A binder for the DUF3455 domain-containing protein from an unclassified Limnobacter faced a problem of mixed chemistry. The site presented hydrophobic side chains on loops and strands, interspersed with charged and polar groups that are costly to bury without a partner. Every structure and outcome described here was computed, and none was measured at the bench.

Target sequence: MIPQKWLSIVVAFAPGLLFAQTGASQKDLPALIQVATGNSLVLETKASGTIEYRCSKAQDPLTTYKWVMVGPRADLSDQGGEKIGDYSGPPARWTHKDGSFVTGSQVAVSPNSSKNIPLQLVKTDVSGGLGALTAISYVQRVNTKGGVAPSKKCTVDNVGEKAEVKYSAEYRFWKTN

Starting binder sequence: SDKEKAKLLAAIKAELLAQARELYNEFKAKVEAMIKSGEHKKNPGEFIAVIKDFLKQHKELQKQIDPIDEDENNRRI

The two are predicted to dock like this:
Amino acid sequence: MIPQKWLSIVVAFAPGLLFAQTGASQKDLPALIQVATGNSLVLETKASGTIEYRCSKAQDPLTTYKWVMVGPRADLSDQGGEKIGDYSGPPARWTHKDGSFVTGSQVAVSPNSSKNIPLQLVKTDVSGGLGALTAISYVQRVNTKGGVAPSKKCTVDNVGEKAEVKYSAEYRFWKTN
Amino acid sequence: SDKEKAKLLAAIKAELLAQARELYNEFKAKVEAMIKSGEHKKNPGEFIAVIKDFLKQHKELQKQIDPIDEDENNRRI
Repeated sequence: MIPQKWLSIVVAFAPGLLFAQTGASQKDLPALIQVATGNSLVLETKASGTIEYRCSKAQDPLTTYKWVMVGPRADLSDQGGEKIGDYSGPPARWTHKDGSFVTGSQVAVSPNSSKNIPLQLVKTDVSGGLGALTAISYVQRVNTKGGVAPSKKCTVDNVGEKAEVKYSAEYRFWKTN
Repeated sequence: SDKEKAKLLAAIKAELLAQARELYNEFKAKVEAMIKSGEHKKNPGEFIAVIKDFLKQHKELQKQIDPIDEDENNRRI
């Protein structure tokens, strides 16, 4: 009989390999925002923040008014809830507290109901610094909640009004093998 | 490229807005003429039809503009 003390020690000392080898499943995601084979998931974050909108006059001849997206601002946290970075834009920029960062441009989006901002695939423009975000090739936004334009009407009466709409999401960071 | 796509969509939007402006100018001139001639009272059904036709055509242009605005917004976040 192998002693149970030995089995417990071996299992406790290998948890890091499970995180490094388990990528997030992509088969439940829309194909347009999936990351191709040949890339590895290296960081998962939870995002909590806001999207700023501004009530703006449209340039059409009927003088319509609409909420225009200005940009996002969010905290990035690890799976334990510890803040590890920030997301802001435009341009889209993820910054880790270790000083590493990635900027990117949208490749595709996929709807996630009318109540939530879409799912998104981002291709890296620049990845810099030495740290968690070094050499990132793609960023995925999944599990989006909220962040859509305010339900309050934008009219002549509130043109210029700013609104910050809460959103949450997961941002997954991928490195090319 | 993504920059070239965004530039192309902006140019298409500018053209659609120009078409909407021309449509509105034609509509405004027709409505003003009908009011000055009293045709809006003599033939209220035709007056309403002119308004409805304009709103329909403007809505069709807006359907083409809306996806471009949505793409611009999605690129900001």

The 77-residue binder had two helices and met the target in two main places. Its L17, A20, Y24, F54 and H58 gathered around the target loop bearing D60, P61 and L62. Its C-terminal residues lay around target M69 and neighboring strands, while binder D69 formed a salt bridge with target K66. In each round, a script made replacements in the template, meaning the best design so far.

Round 1 introduced A20M/Q62K, and predicted affinity went up. On the first helix, alanine 20 had touched only target P61, whereas the longer methionine also reached D60. Position 62, on the second helix, still just grazed target D60, but binder H58 gained a hydrogen bond to that aspartate. Fuller coverage of the loop plausibly helped, and both replacements entered the template.

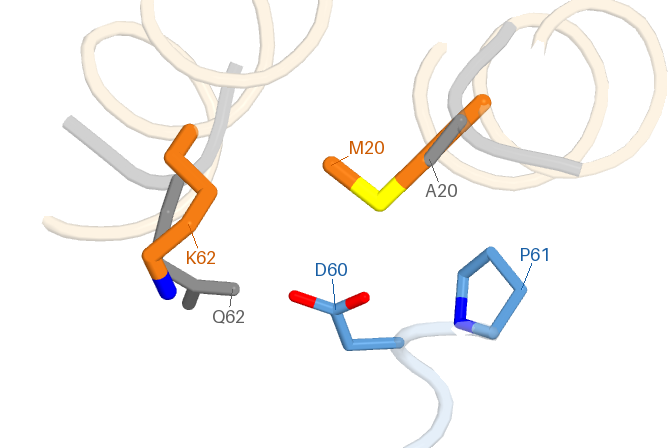
A20M/Q62K beside target D60 and P61, with old side chains in gray, new ones in orange and target residues in blue. Dashes in these pictures mark polar contacts in a single prediction; the text follows the consensus of the predictions, so the two can differ.

Round 2 changed the binder by K62A/N73D, and predicted binding was severely impaired. K62 had skimmed target D60, and N73 had rested on target M69. The variant could not be placed reliably, leaving no new contacts to interpret. Losing a positive charge near an aspartate might have mattered, but the two replacements were not separated, and neither was kept.

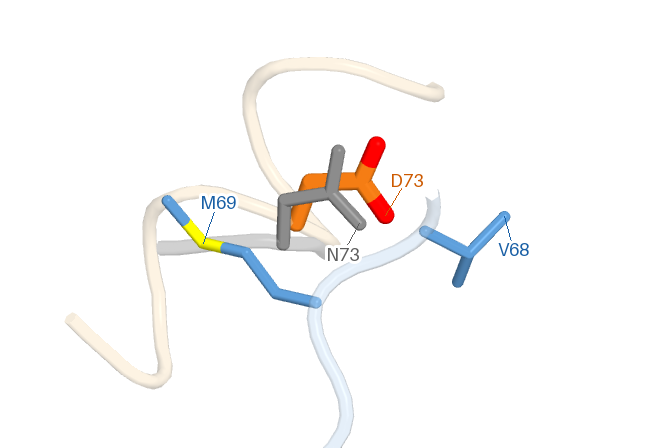
N73D near target V68 and M69, with the variant laid onto the template's pose.

The takeaway for Y24I/H58R in round 3 was that modelled binding deteriorated. The tyrosine ring had spanned target P61 and L62, while the smaller isoleucine reached only P61. Arginine 58 stayed against target L62 but lost histidine's hydrogen bond to D60. An opposite charge apparently did not guarantee a good fit to the aspartate, and the template stood.

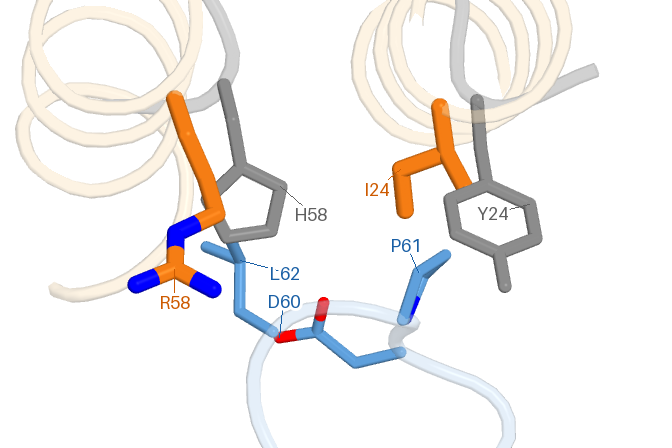
Y24I/H58R against target D60, P61 and L62.

In round 4, the F54K/K62V/R76Y variant was predicted to bind far less tightly than the template and was discarded. F54 had leaned on target L62, K62 had brushed target D60, and R76 had hovered near target M69 and P90. No dependable arrangement emerged. Putting a charge where a ring had covered a leucine was one plausible cause.

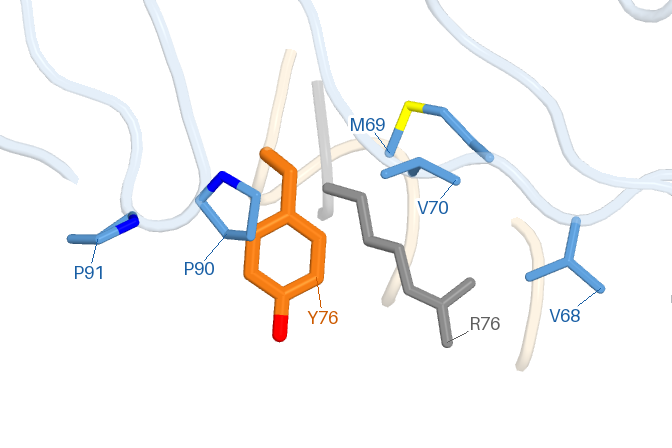
R76Y near target V68, M69, V70, P90 and P91.

Following D69S/I77F in round 5, the complex was predicted to be much less stable. Serine could not reproduce the salt bridge to target K66. The terminal I77 had nestled among target I51, M69, G71, P72 and I117, with its backbone hydrogen bonded to target Y87 and R141. A rigid ring may have been too bulky there, though the variant's position was too uncertain to tell. Both replacements were dropped.

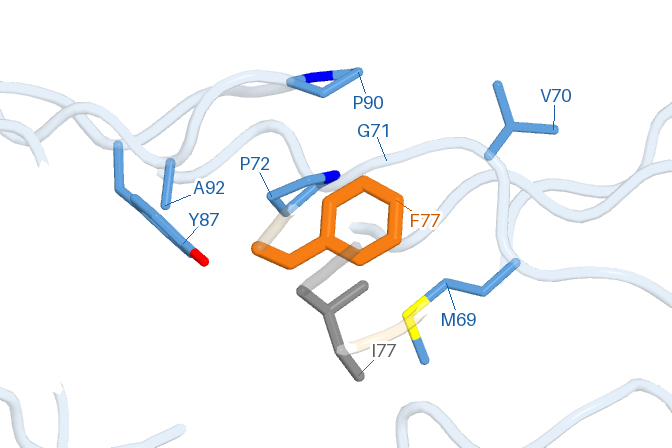
I77F among target M69, G71, P72, Y87 and P90.

In round 6, the D2E/R21Q/D66K variant performed better than the template in the prediction. Aspartate 2 had only skirted target S105 and Q106, while glutamate, one methylene longer, settled against target V107. Position 21 remained at the fringe of target P61, and binder position 66 had no lasting contact in either form. The added reach was the visible difference, though it was not isolated, and all three were carried forward.

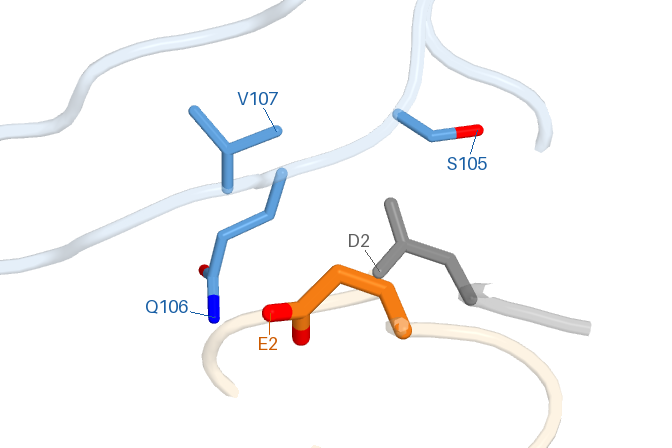
D2E alongside target S105, Q106 and V107.

Round 7 tried H58K/N74Q/I77Y, and predicted affinity fell sharply. H58 had engaged target D60 and L62, while N74 had touched target V109 and made a backbone hydrogen bond to target Q120. No trustworthy complex was obtained, so the template was retained. A second poor result with a ring at position 77 hinted at limited room, although other replacements accompanied it both times.

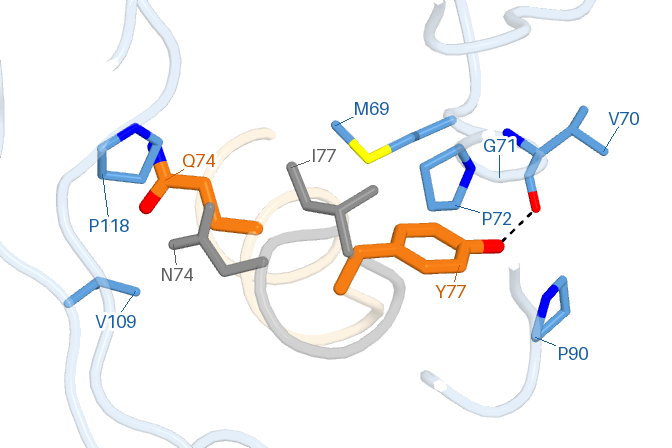
I77Y and N74Q with target M69, P72, P90, V109 and P118.

Round 8 altered the binder by A11K/R76L, and what followed was an enhancement of predicted binding. Arginine 76 had hydrogen bonded to the backbone of target M69. Leucine gave up that bond and lay against target M69 and P90, a nonpolar pair that it could cover without the cost of stripping water from a charge. Position 11 made no persistent contact, so leucine was the likelier contributor. Both joined the template.

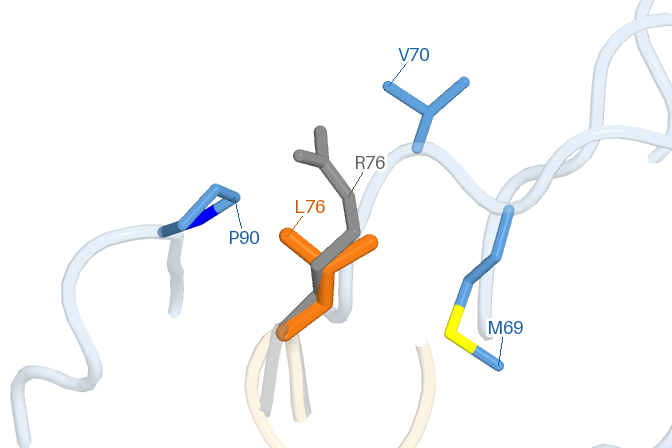
R76L beside target M69, V70 and P90.

For L61I/P67A in round 9, the upshot was that computed binding improved. Neither position held on to the target before or after, so direct contacts did not explain the gain. Removing a proline may have regularized the second helix, where K62 now met target D60 and hydrogen bonded to target T64. The pair was adopted, even though binder K13 now sat near the like charge of target K66.

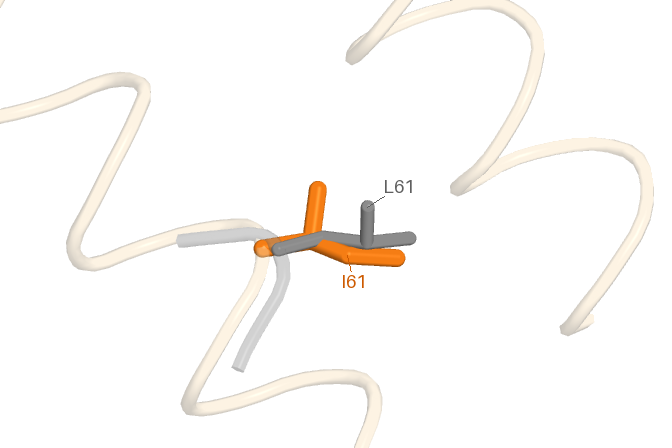
L61I, with no target residue close enough to be drawn.

In round 10, the Q21M/Y24K/H58M variant was expected to bind much more weakly than the template. Q21 had been peripheral, but Y24 had covered target P61 and L62, and H58 had hydrogen bonded to target D60. The variant found no convincing placement and was set aside. Lysine lacks a flat ring and the methionine side chain cannot donate that bond, so the hold on the loop probably suffered.

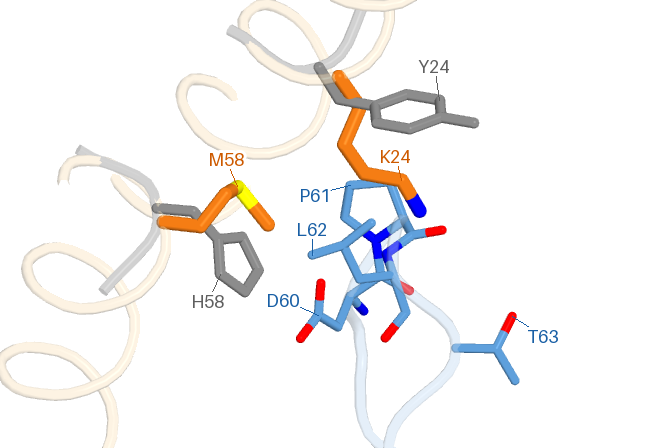
Y24K and H58M near target D60, P61, L62 and T63, with the variant superimposed on the template's pose.

After E2Q/L17T in round 11, the modelled complex was about equally stable. Glutamine 2 kept the contact with target V107 and added a hydrogen bond to its backbone, while the shorter threonine 17 nearly lost touch with target Q59. The effects may have cancelled, or both may have been small. The template did not change.

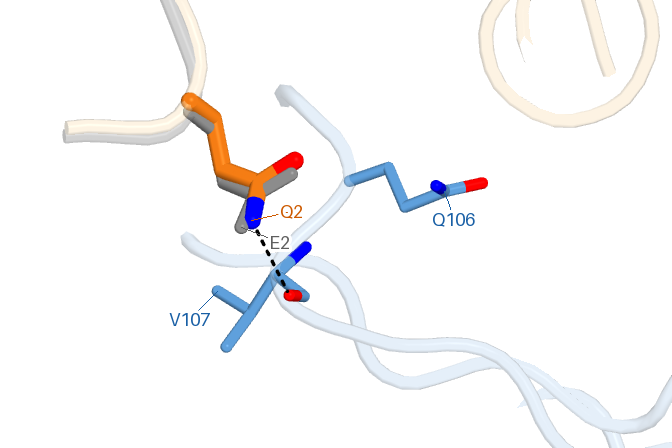
E2Q next to target Q106 and V107.

In round 12, the E46A/F54V variant fared worse than the template in the prediction. Position 46 had no regular target partner with either residue. Phenylalanine 54 had reached target L62, but valine fell short, and binder K62 also lost contacts with target D60 and T64. Position 54 seemed to need size as well as hydrophobicity, and the variant was not kept.

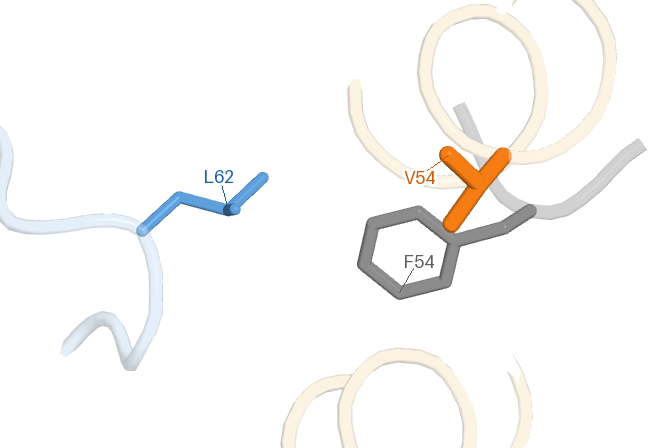
F54V with target L62.

Round 13 brought L76V/I77M, and predicted affinity went down. Valine 76 retained target P90 but no longer reached M69. Methionine 77 occupied the same hydrophobic pocket as isoleucine and kept the backbone bond to target Y87, yet lost both packing and hydrogen bonding with target R141. Even conservative replacements appeared to disturb the fit here, so L76 and I77 stayed.

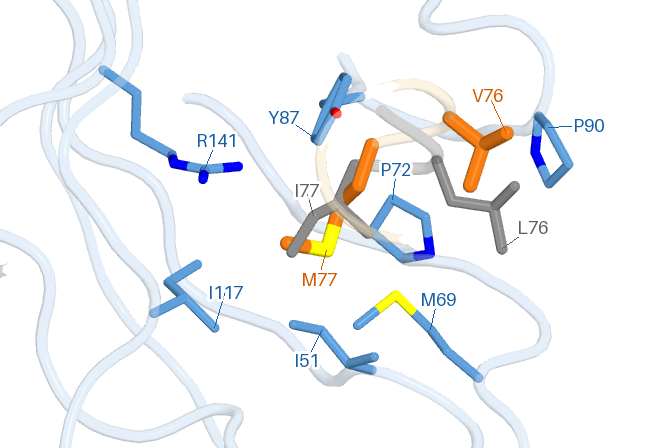
L76V/I77M among target I51, M69, P72, Y87, P90, I117 and R141.

Round 14 modified the binder by H58I/L76K, and a large impairment of predicted binding followed. Isoleucine 58 still touched target L62 but could not hydrogen bond to D60, and binder K62 lost its salt bridge to that same aspartate. Lysine 76 preserved contact with target M69 and P90 and bonded to the M69 backbone, as arginine once had. The lost contacts thus pointed toward the loop, though restoring a charge at 76 may also have cost something. Neither was retained.

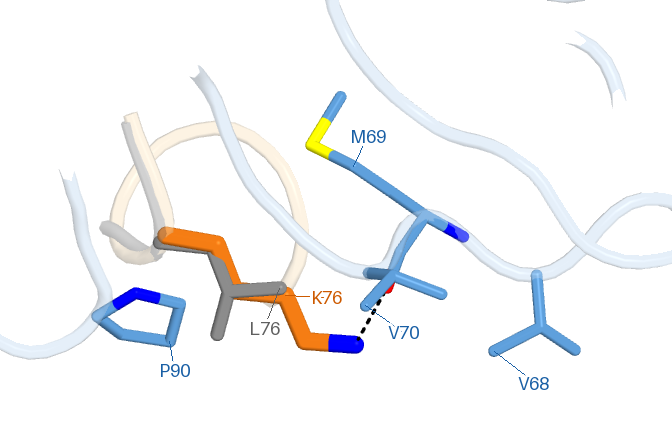
L76K beside target V68, M69, V70 and P90.

The takeaway for E2D/N73D in round 15 was that modelled binding held roughly steady, leaving the template in place. Aspartate 2 touched target V107 and hydrogen bonded to Q106, so glutamate's length was not essential in this setting. Aspartate 73 rested on target M69 just as asparagine had. That tolerance shifted suspicion for round 2 toward K62A, although the template had changed in between.

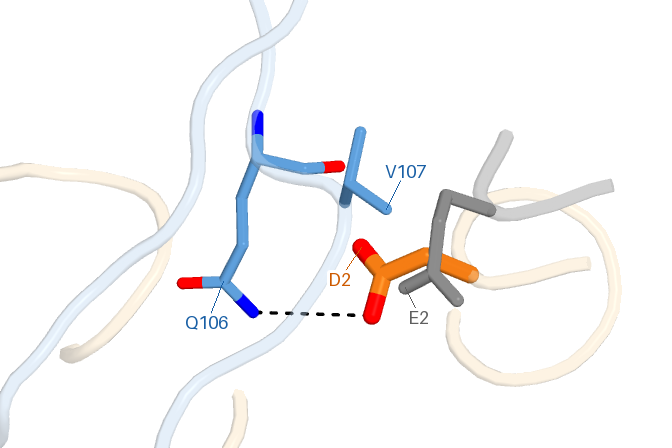
E2D alongside target Q106 and V107.

Following L55E/L76A/I77D in round 16, the computed complex was far less stable. L55 had been marginal to target L62, whereas L76 and I77 had covered the nonpolar surface around target M69. With no reliable placement, the explanation rested on chemistry: alanine offered little surface, and aspartate would be expensive to bury in a hydrophobic pocket. The variant was rejected.

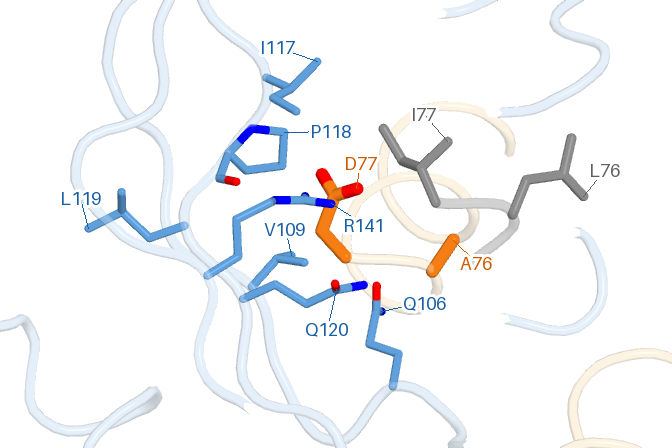
I77D and L76A with target V109, I117, P118, Q120 and R141, the variant laid onto the template's pose.

The best design overall was the template from round 9, which carried D2E/A11K/A20M/R21Q/L61I/Q62K/D66K/P67A/R76L. It was predicted to bind far better than the starting design, with a confidently modelled interface.

Final binder sequence: SEKEKAKLLAKIKAELLAQMQELYNEFKAKVEAMIKSGEHKKNPGEFIAVIKDFLKQHKEIKKQIKAIDEDENNRLI

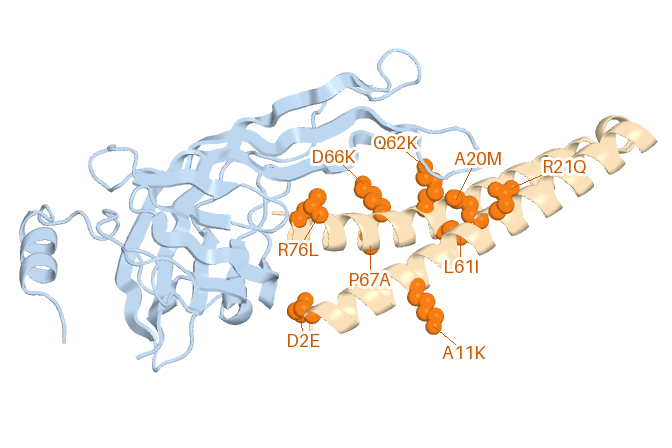
The whole final complex, with the target in pale blue, the binder in pale orange and side chains that differ from the start as orange spheres.

Taken together, the predictions favored a binder that held two patches at once. Around the target loop from D60 to T64, they favored methionine at binder position 20, aromatic rings at 24 and 54, histidine at 58 to bond with target D60, and lysine at 62 to pair with it. At the binder's C terminus, they favored leucine at 76 over target M69 and P90, and isoleucine at 77 in the pocket, its backbone bonded to target Y87 and R141. Binder D69 and N74 supplied further polar links, while position 2 accepted several polar side chains and position 73 tolerated aspartate in one setting.

Because replacements always came in groups, each preference remained an inference. The predictions argued against shrinking or charging binder positions 24 and 54, replacing H58, trading K62 for a small nonpolar residue, shortening L76, or putting a ring, a charge or even methionine in place of I77.